Researcher: The target is a SAV-6107-like HEPN domain-containing protein from Streptomyces, possibly just one domain of it.

Target sequence: MTSSGSLAWWNEQLPPASRAVGTVQYALQQIDGLLDYVTGQRHIAPDVVANACVESFMVNVRLVADFLIKGHETKDLRAVDLLPGWESTGEAGERLAEWWDLASKHVMHMSRMRIPEELGAMQPLTETEFRQMAADCREVYQAFAAQYDTAP

Starting minibinder, 67 residues: MSRLAREFLKEILAVIAEDDEGTVEKLKKILLRMVEQVNEGELTSHALYILFKIMVKYVEEYNARHS

Backbone model:
Amino acid sequence: MTSSGSLAWWNEQLPPASRAVGTVQYALQQIDGLLDYVTGQRHIAPDVVANACVESFMVNVRLVADFLIKGHETKDLRAVDLLPGWESTGEAGERLAEWWDLASKHVMHMSRMRIPEELGAMQPLTETEFRQMAADCREVYQAFAAQYDTAP
Amino acid sequence: MSRLAREFLKEILAVIAEDDEGTVEKLKKILLRMVEQVNEGELTSHALYILFKIMVKYVEEYNARHS
């Protein structure tokens, strides 16, 4: 087959801002899809898979929060780069900034604690915390997207 | 979704419905036109990404049928 169906050409055409939006939307989809696993609502998984789900959840929360709230990275486009004057909203925005800190510390501690016997010493996050993280990510992103889609 | 984005969506769906040898090339041309509209400030990067996903899904399915 000489007419390649490779997605390389398609991906090359995406403007940087569209790629940034795509990355954040994918992270939000991962957060939502992992929620039942990290809260224990779906318990059919080996421990190593359950731990990987928590790690992935926290990495994606950090990615969403970094895009929406932190803005200190100079190499990646952020919400404020796409929508000048963007500010996070209300309590969800304040909590999302705190979730960024928590996710960053949690991921770093998990990395350092990759020795199996030490993993059980970490305090587990609660179901309420996981659900609030997911809700805050969605709420702040939805506020951004609503403003971005109506900008001239 | 803006009026322009809705117009692109209608065009994309009509082209996908043709589902023939020329469809992927027509979709590529639509993508390039949408990128120009984003560069000109007429289409948002968000709308472009949404429409891009629709076209890529078709292309993946097309490739699977002809691999």

What is the site like?

Modeller: It is mostly helical. The binder's second and third helices cover a hydrophobic patch around target W9, W10, L14 and P15, and the third also reaches target S18, V21 and Y148. All structures and binding effects here are computed estimates that await experimental confirmation. Each step edits the template, the best binder so far.

Researcher: Binder L27 touches target W10, and binder E60 touches target L7. Would L27->E with E60->W mature affinity?

Modeller: No, predicted affinity erodes sharply, and no reliable pose emerges. A charge beside the target's tryptophan may be costly, though the added bulk at 60 could also matter.

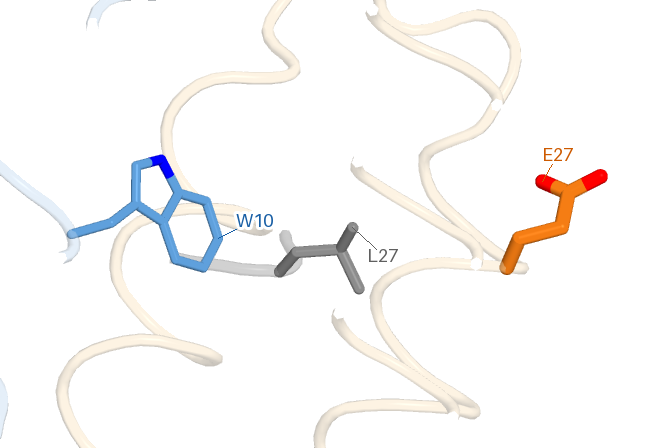
L27->E overlaid on the earlier pose near target W10, with the old side chain gray, the new one orange and target residues blue. These views use one predicted model apiece and draw its polar contacts as dashes; the discussion ignores those that don't recur across predictions.

Researcher: Binder L31 lies against target W9, W10 and Q13, and binder L48 against target P15. What would you expect from L31->F with L48->F?

Modeller: Expect weaker binding, likely. The binder's placement becomes uncertain, perhaps because rigid rings fit less well than leucines here.

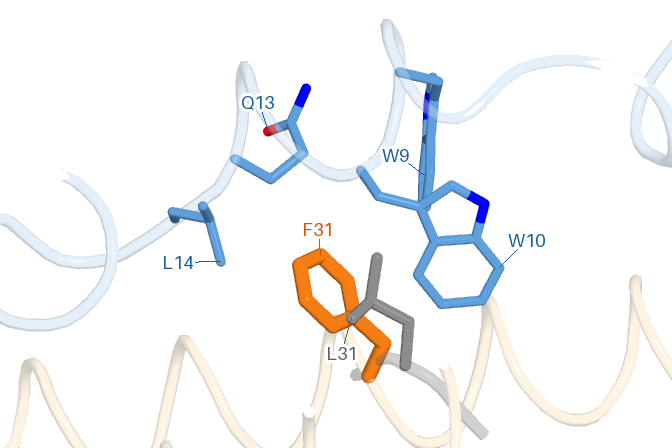
L31->F beside target W9, W10, Q13 and L14.

Researcher: Binder H46 contacts target V21, Y148 and D149, hydrogen-bonding to Q25 and D149. Binder F52 rests on target W10 and L14. Does H46->Y with F52->Y strengthen the hold?

Modeller: Yes, predicted binding strengthens, and this becomes the template. Y46 loses histidine's hydrogen bonds but keeps its packing and adds target A145. Y52 keeps its contacts and hydrogen-bonds to target N11, while binder Y49 gains target L14. Broader packing at 46, the new hydroxyl at 52, or both could be responsible.

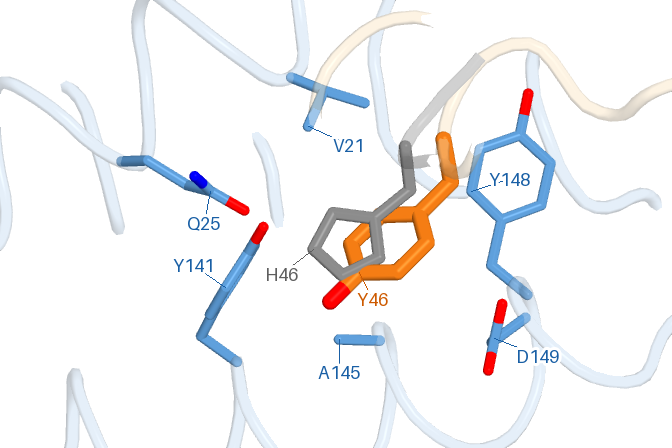
H46->Y among target V21, Q25, A145, Y148 and D149.

Researcher: Binder Y52 now engages target W10, N11 and L14, and binder V56 touches target W10. Does the variant with Y52->Q and V56->W bind more tightly than the template?

Modeller: No, modelled binding is far weaker, without a dependable pose. Glutamine probably sacrifices aromatic packing, and tryptophan may crowd the patch.

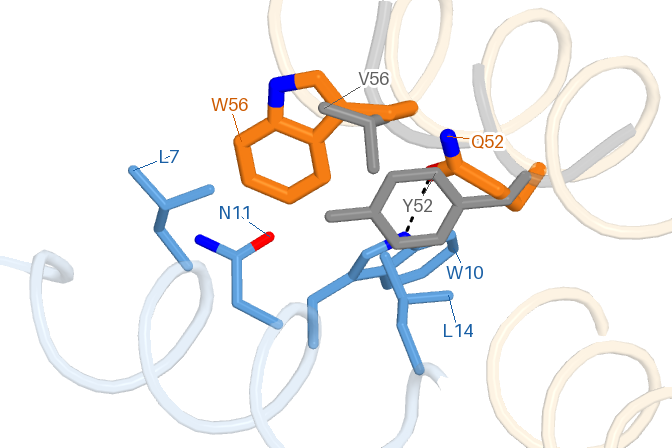
Y52->Q and V56->W near target L7, W10, N11 and L14.

Researcher: Binder L32 meets target W9 and Q13. Tell me plainly whether L32->V helps or harms, paired with Y52->A, which removes the ring beside target W10.

Modeller: It harms predicted binding greatly, leaving no clear placement. Both side chains shrink, plausibly leaving hydrophobic surface uncovered.

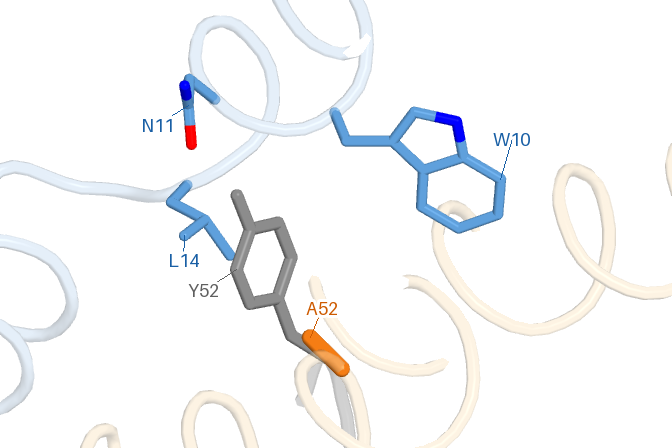
Y52->A beside target W10, N11 and L14.

Researcher: Binder S45 sits against target A17 and S18, with a backbone hydrogen bond to S18. Tell me what S45->M does to affinity, alongside L27->W at the contact with target W10.

Modeller: The pair lowers computed affinity steeply. There is no trustworthy pose to inspect, but either larger side chain might obstruct close approach.

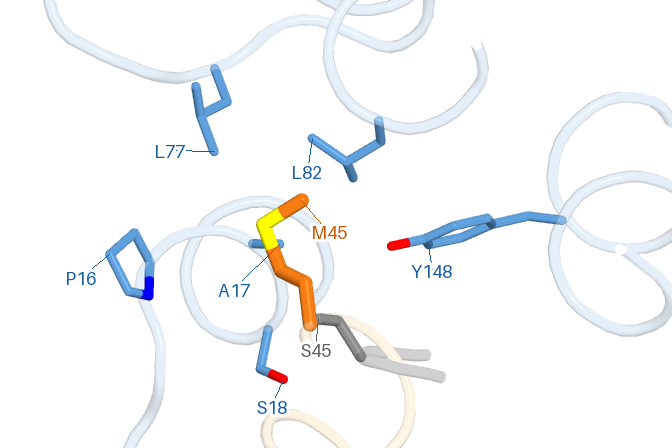
S45->M overlaid on the earlier pose near target P16, A17, S18 and Y148.

Researcher: At those same contacts, would L27->I with S45->M count as affinity-maturing?

Modeller: No, predicted affinity again erodes badly, with the pose unresolved. Since isoleucine is a mild replacement, suspicion falls on methionine, although position 27 may simply need leucine.

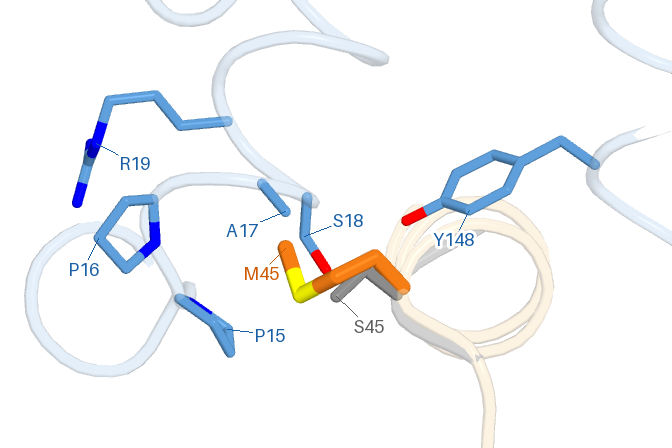
S45->M overlaid on the earlier pose near target P15, A17, S18, R19 and Y148.

Researcher: What would you expect from L48->H and Y52->W, replacing the leucine on target P15 and the tyrosine bonded to target N11?

Modeller: Expect much weaker binding, with no convincing pose. Histidine brings polarity to a hydrophobic contact, and tryptophan is bulkier and lacks tyrosine's hydroxyl. Either could spoil the fit.

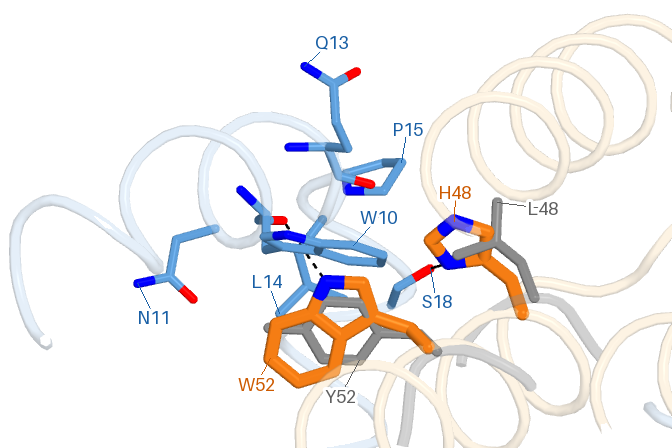
Y52->W and L48->H near target W10, N11, L14 and P15.

Researcher: Binder K53 only grazes target Q29. Does K53->M strengthen the hold when combined with L31->F, at the contact with target W9, W10 and Q13?

Modeller: No, modelled binding gets weaker. F31 adds target L14, but binder Y49 loses that contact, and M53 makes no lasting one. The ring may redistribute packing without improving it.

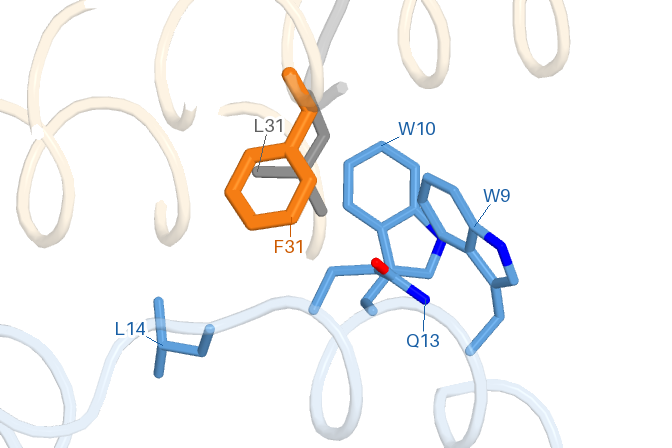
L31->F among target W9, W10, Q13 and L14.

Researcher: Binder L31 covers the target's W9 and W10, and binder Y46 its V21, A145, Y148 and D149. Does L31->V with Y46->E give tighter binding than the template?

Modeller: No, predicted binding is far weaker, and the arrangement is uncertain. Valine may not reach far enough, while glutamate removes a ring and could repel target D149.

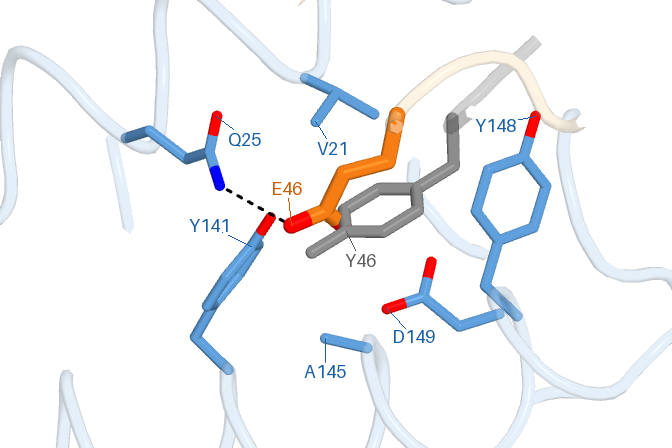
Y46->E among target V21, A145, Y148 and D149.

Researcher: Do Y52->R and K53->R help or harm, changing the binder's ring on target W10 and L14 and its glancing contact with target Q29?

Modeller: They harm computed binding severely, and no pose is well supported. Charged, flexible arginine probably substitutes poorly for tyrosine on that hydrophobic surface, though the edits aren't separated.

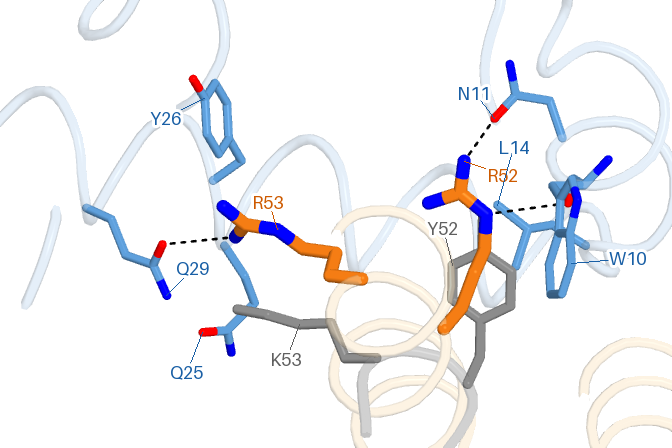
Y52->R and K53->R near target W10, N11, L14, Q25 and Q29.

Researcher: Binder V35 touches target P15, and binder V56 target W10. What do V35->M and V56->Y do to affinity?

Modeller: They lower predicted affinity. M35 trades target P15 for Q13. Y56 contacts target L7, W10 and N11 and hydrogen-bonds to N11, while binder Y52 switches its bond to target W10's backbone. Binder L32 loses target Q13. The larger residues seem to displace useful interactions.

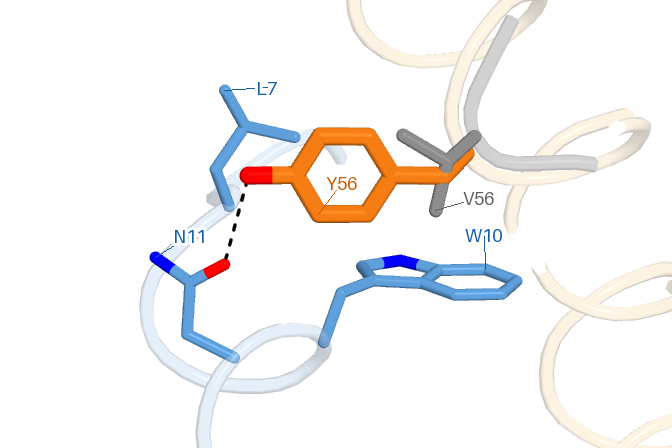
V56->Y beside target L7, W10 and N11.

Researcher: Binder I50 just brushes target Q25, while binder L31 sits on target W9, W10 and Q13. Would L31->H with I50->E mature affinity?

Modeller: No, computed affinity stays about flat, so the template stands. H31 keeps those neighbours and hydrogen-bonds to target Q13's backbone, and binder E50 and K53 both bond to target Q25. The cost of stripping water from polar groups may offset the new bonds.

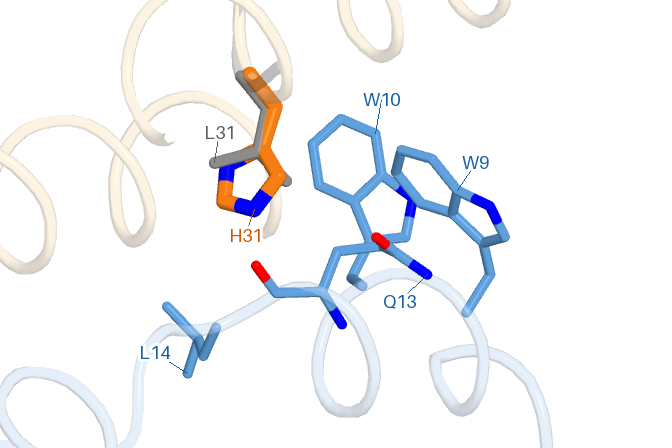
L31->H beside target W9, W10, Q13 and L14.

Researcher: Binder L32 contacts target W9 and Q13, and binder S45 target A17 and S18. What would you expect from L32->I with S45->G?

Modeller: Expect much stronger binding, probably, and both edits join the template. I32 touches only target W9. G45 makes backbone hydrogen bonds to target S18 and Y148. Binder V38 gains target P15, while binder Y49 loses target L14 and Q25. Removing serine's side chain may let the start of the third helix settle closer.

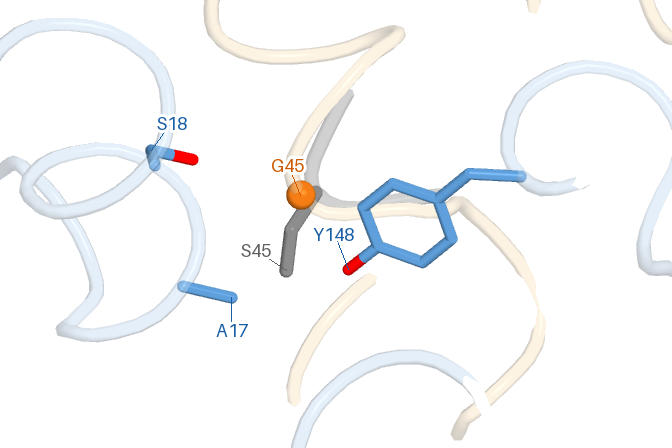
S45->G beside target A17, S18 and Y148.

Researcher: Binder L31 still meets target W9, W10 and Q13, and binder V35 target P15. Does L31->F with V35->T strengthen the hold?

Modeller: No, predicted binding weakens. F31 adds target L14, T35 keeps target P15, and binder I32 gains target Q13. Those contacts don't explain the decline, though threonine's hydroxyl may suit proline poorly.

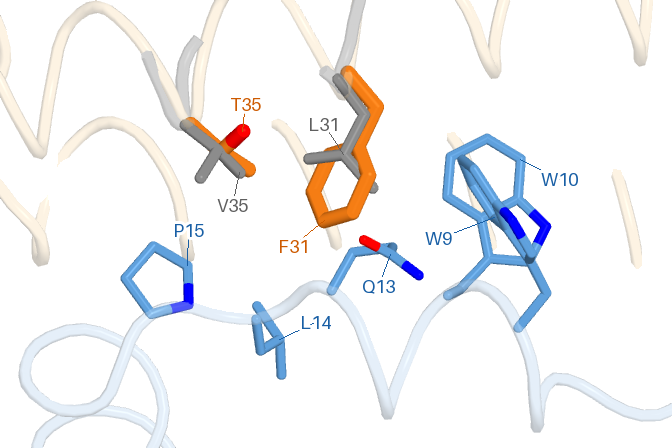
L31->F and V35->T near target W9, W10, Q13, L14 and P15.

Researcher: Binder E42, in a loop, has no persistent target contact. Does E42->K, with L31->F beside target W9 and W10, give tighter binding than the template?

Modeller: No, modelled binding is weaker. K42 remains unengaged, while binder F31 and I32 again add target L14 and Q13, respectively. Phenylalanine is the likelier cause, since every pairing with it loses ground, but a charge effect remains possible.

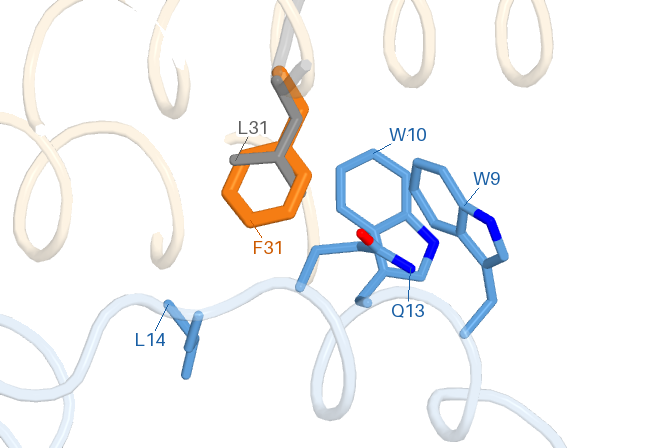
L31->F near target W9, W10, Q13 and L14.

Researcher: Binder I32 touches target W9, and binder T44, in the loop, touches target Y148. Plainly, does I32->L with T44->S help or harm?

Modeller: Neither, really, in the prediction, so the template stays. L32 regains target Q13, and S44 keeps target Y148. This suggests glycine drove the earlier gain, though no variant isolates it.

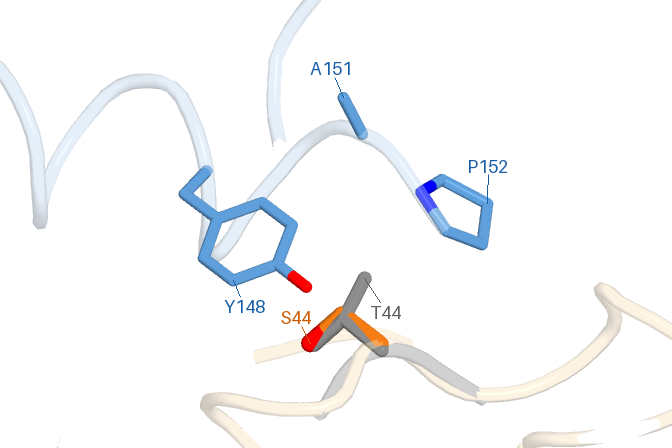
T44->S beside target Y148, A151 and P152.

Researcher: Which design is best overall?

Modeller: The one carrying L32->I, S45->G, H46->Y and F52->Y. It is predicted to bind far better than the start, with a confidently modelled interface.

Final sequence: MSRLAREFLKEILAVIAEDDEGTVEKLKKILIRMVEQVNEGELTGYALYILYKIMVKYVEEYNARHS

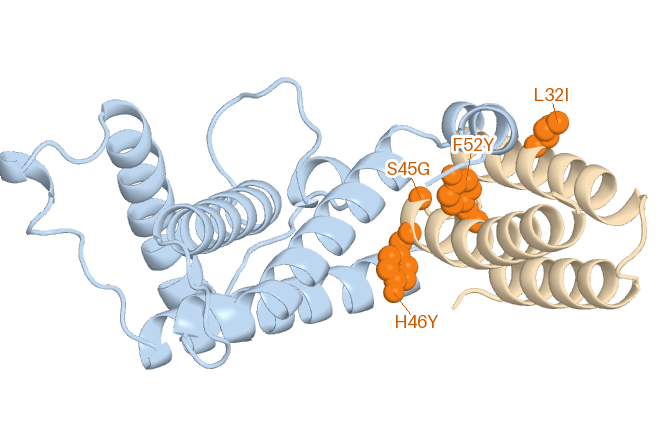
The final complex, with the target pale blue, the binder pale orange and side chains that differ from the start as orange spheres.

Researcher: What does this target want from a binder?

Modeller: The predictions favor moderately sized aliphatic side chains on target W9, W10 and P15: binder L27, L31, V35, L48 and V56, with isoleucine or leucine at 32. They favor tyrosine at 52, packing on target W10 and L14 while bonding to N11, and tyrosine at 46 against target V21, A145 and Y148. At 45 they favor glycine, whose backbone bonds to target S18 and Y148.

They disfavor phenylalanine at 31, methionine at 45, glutamate at 27 or 46, large rings at 56 and replacing binder Y52, although each warning rests on paired edits. Extra contacts or hydrogen bonds alone do not ensure better predicted binding.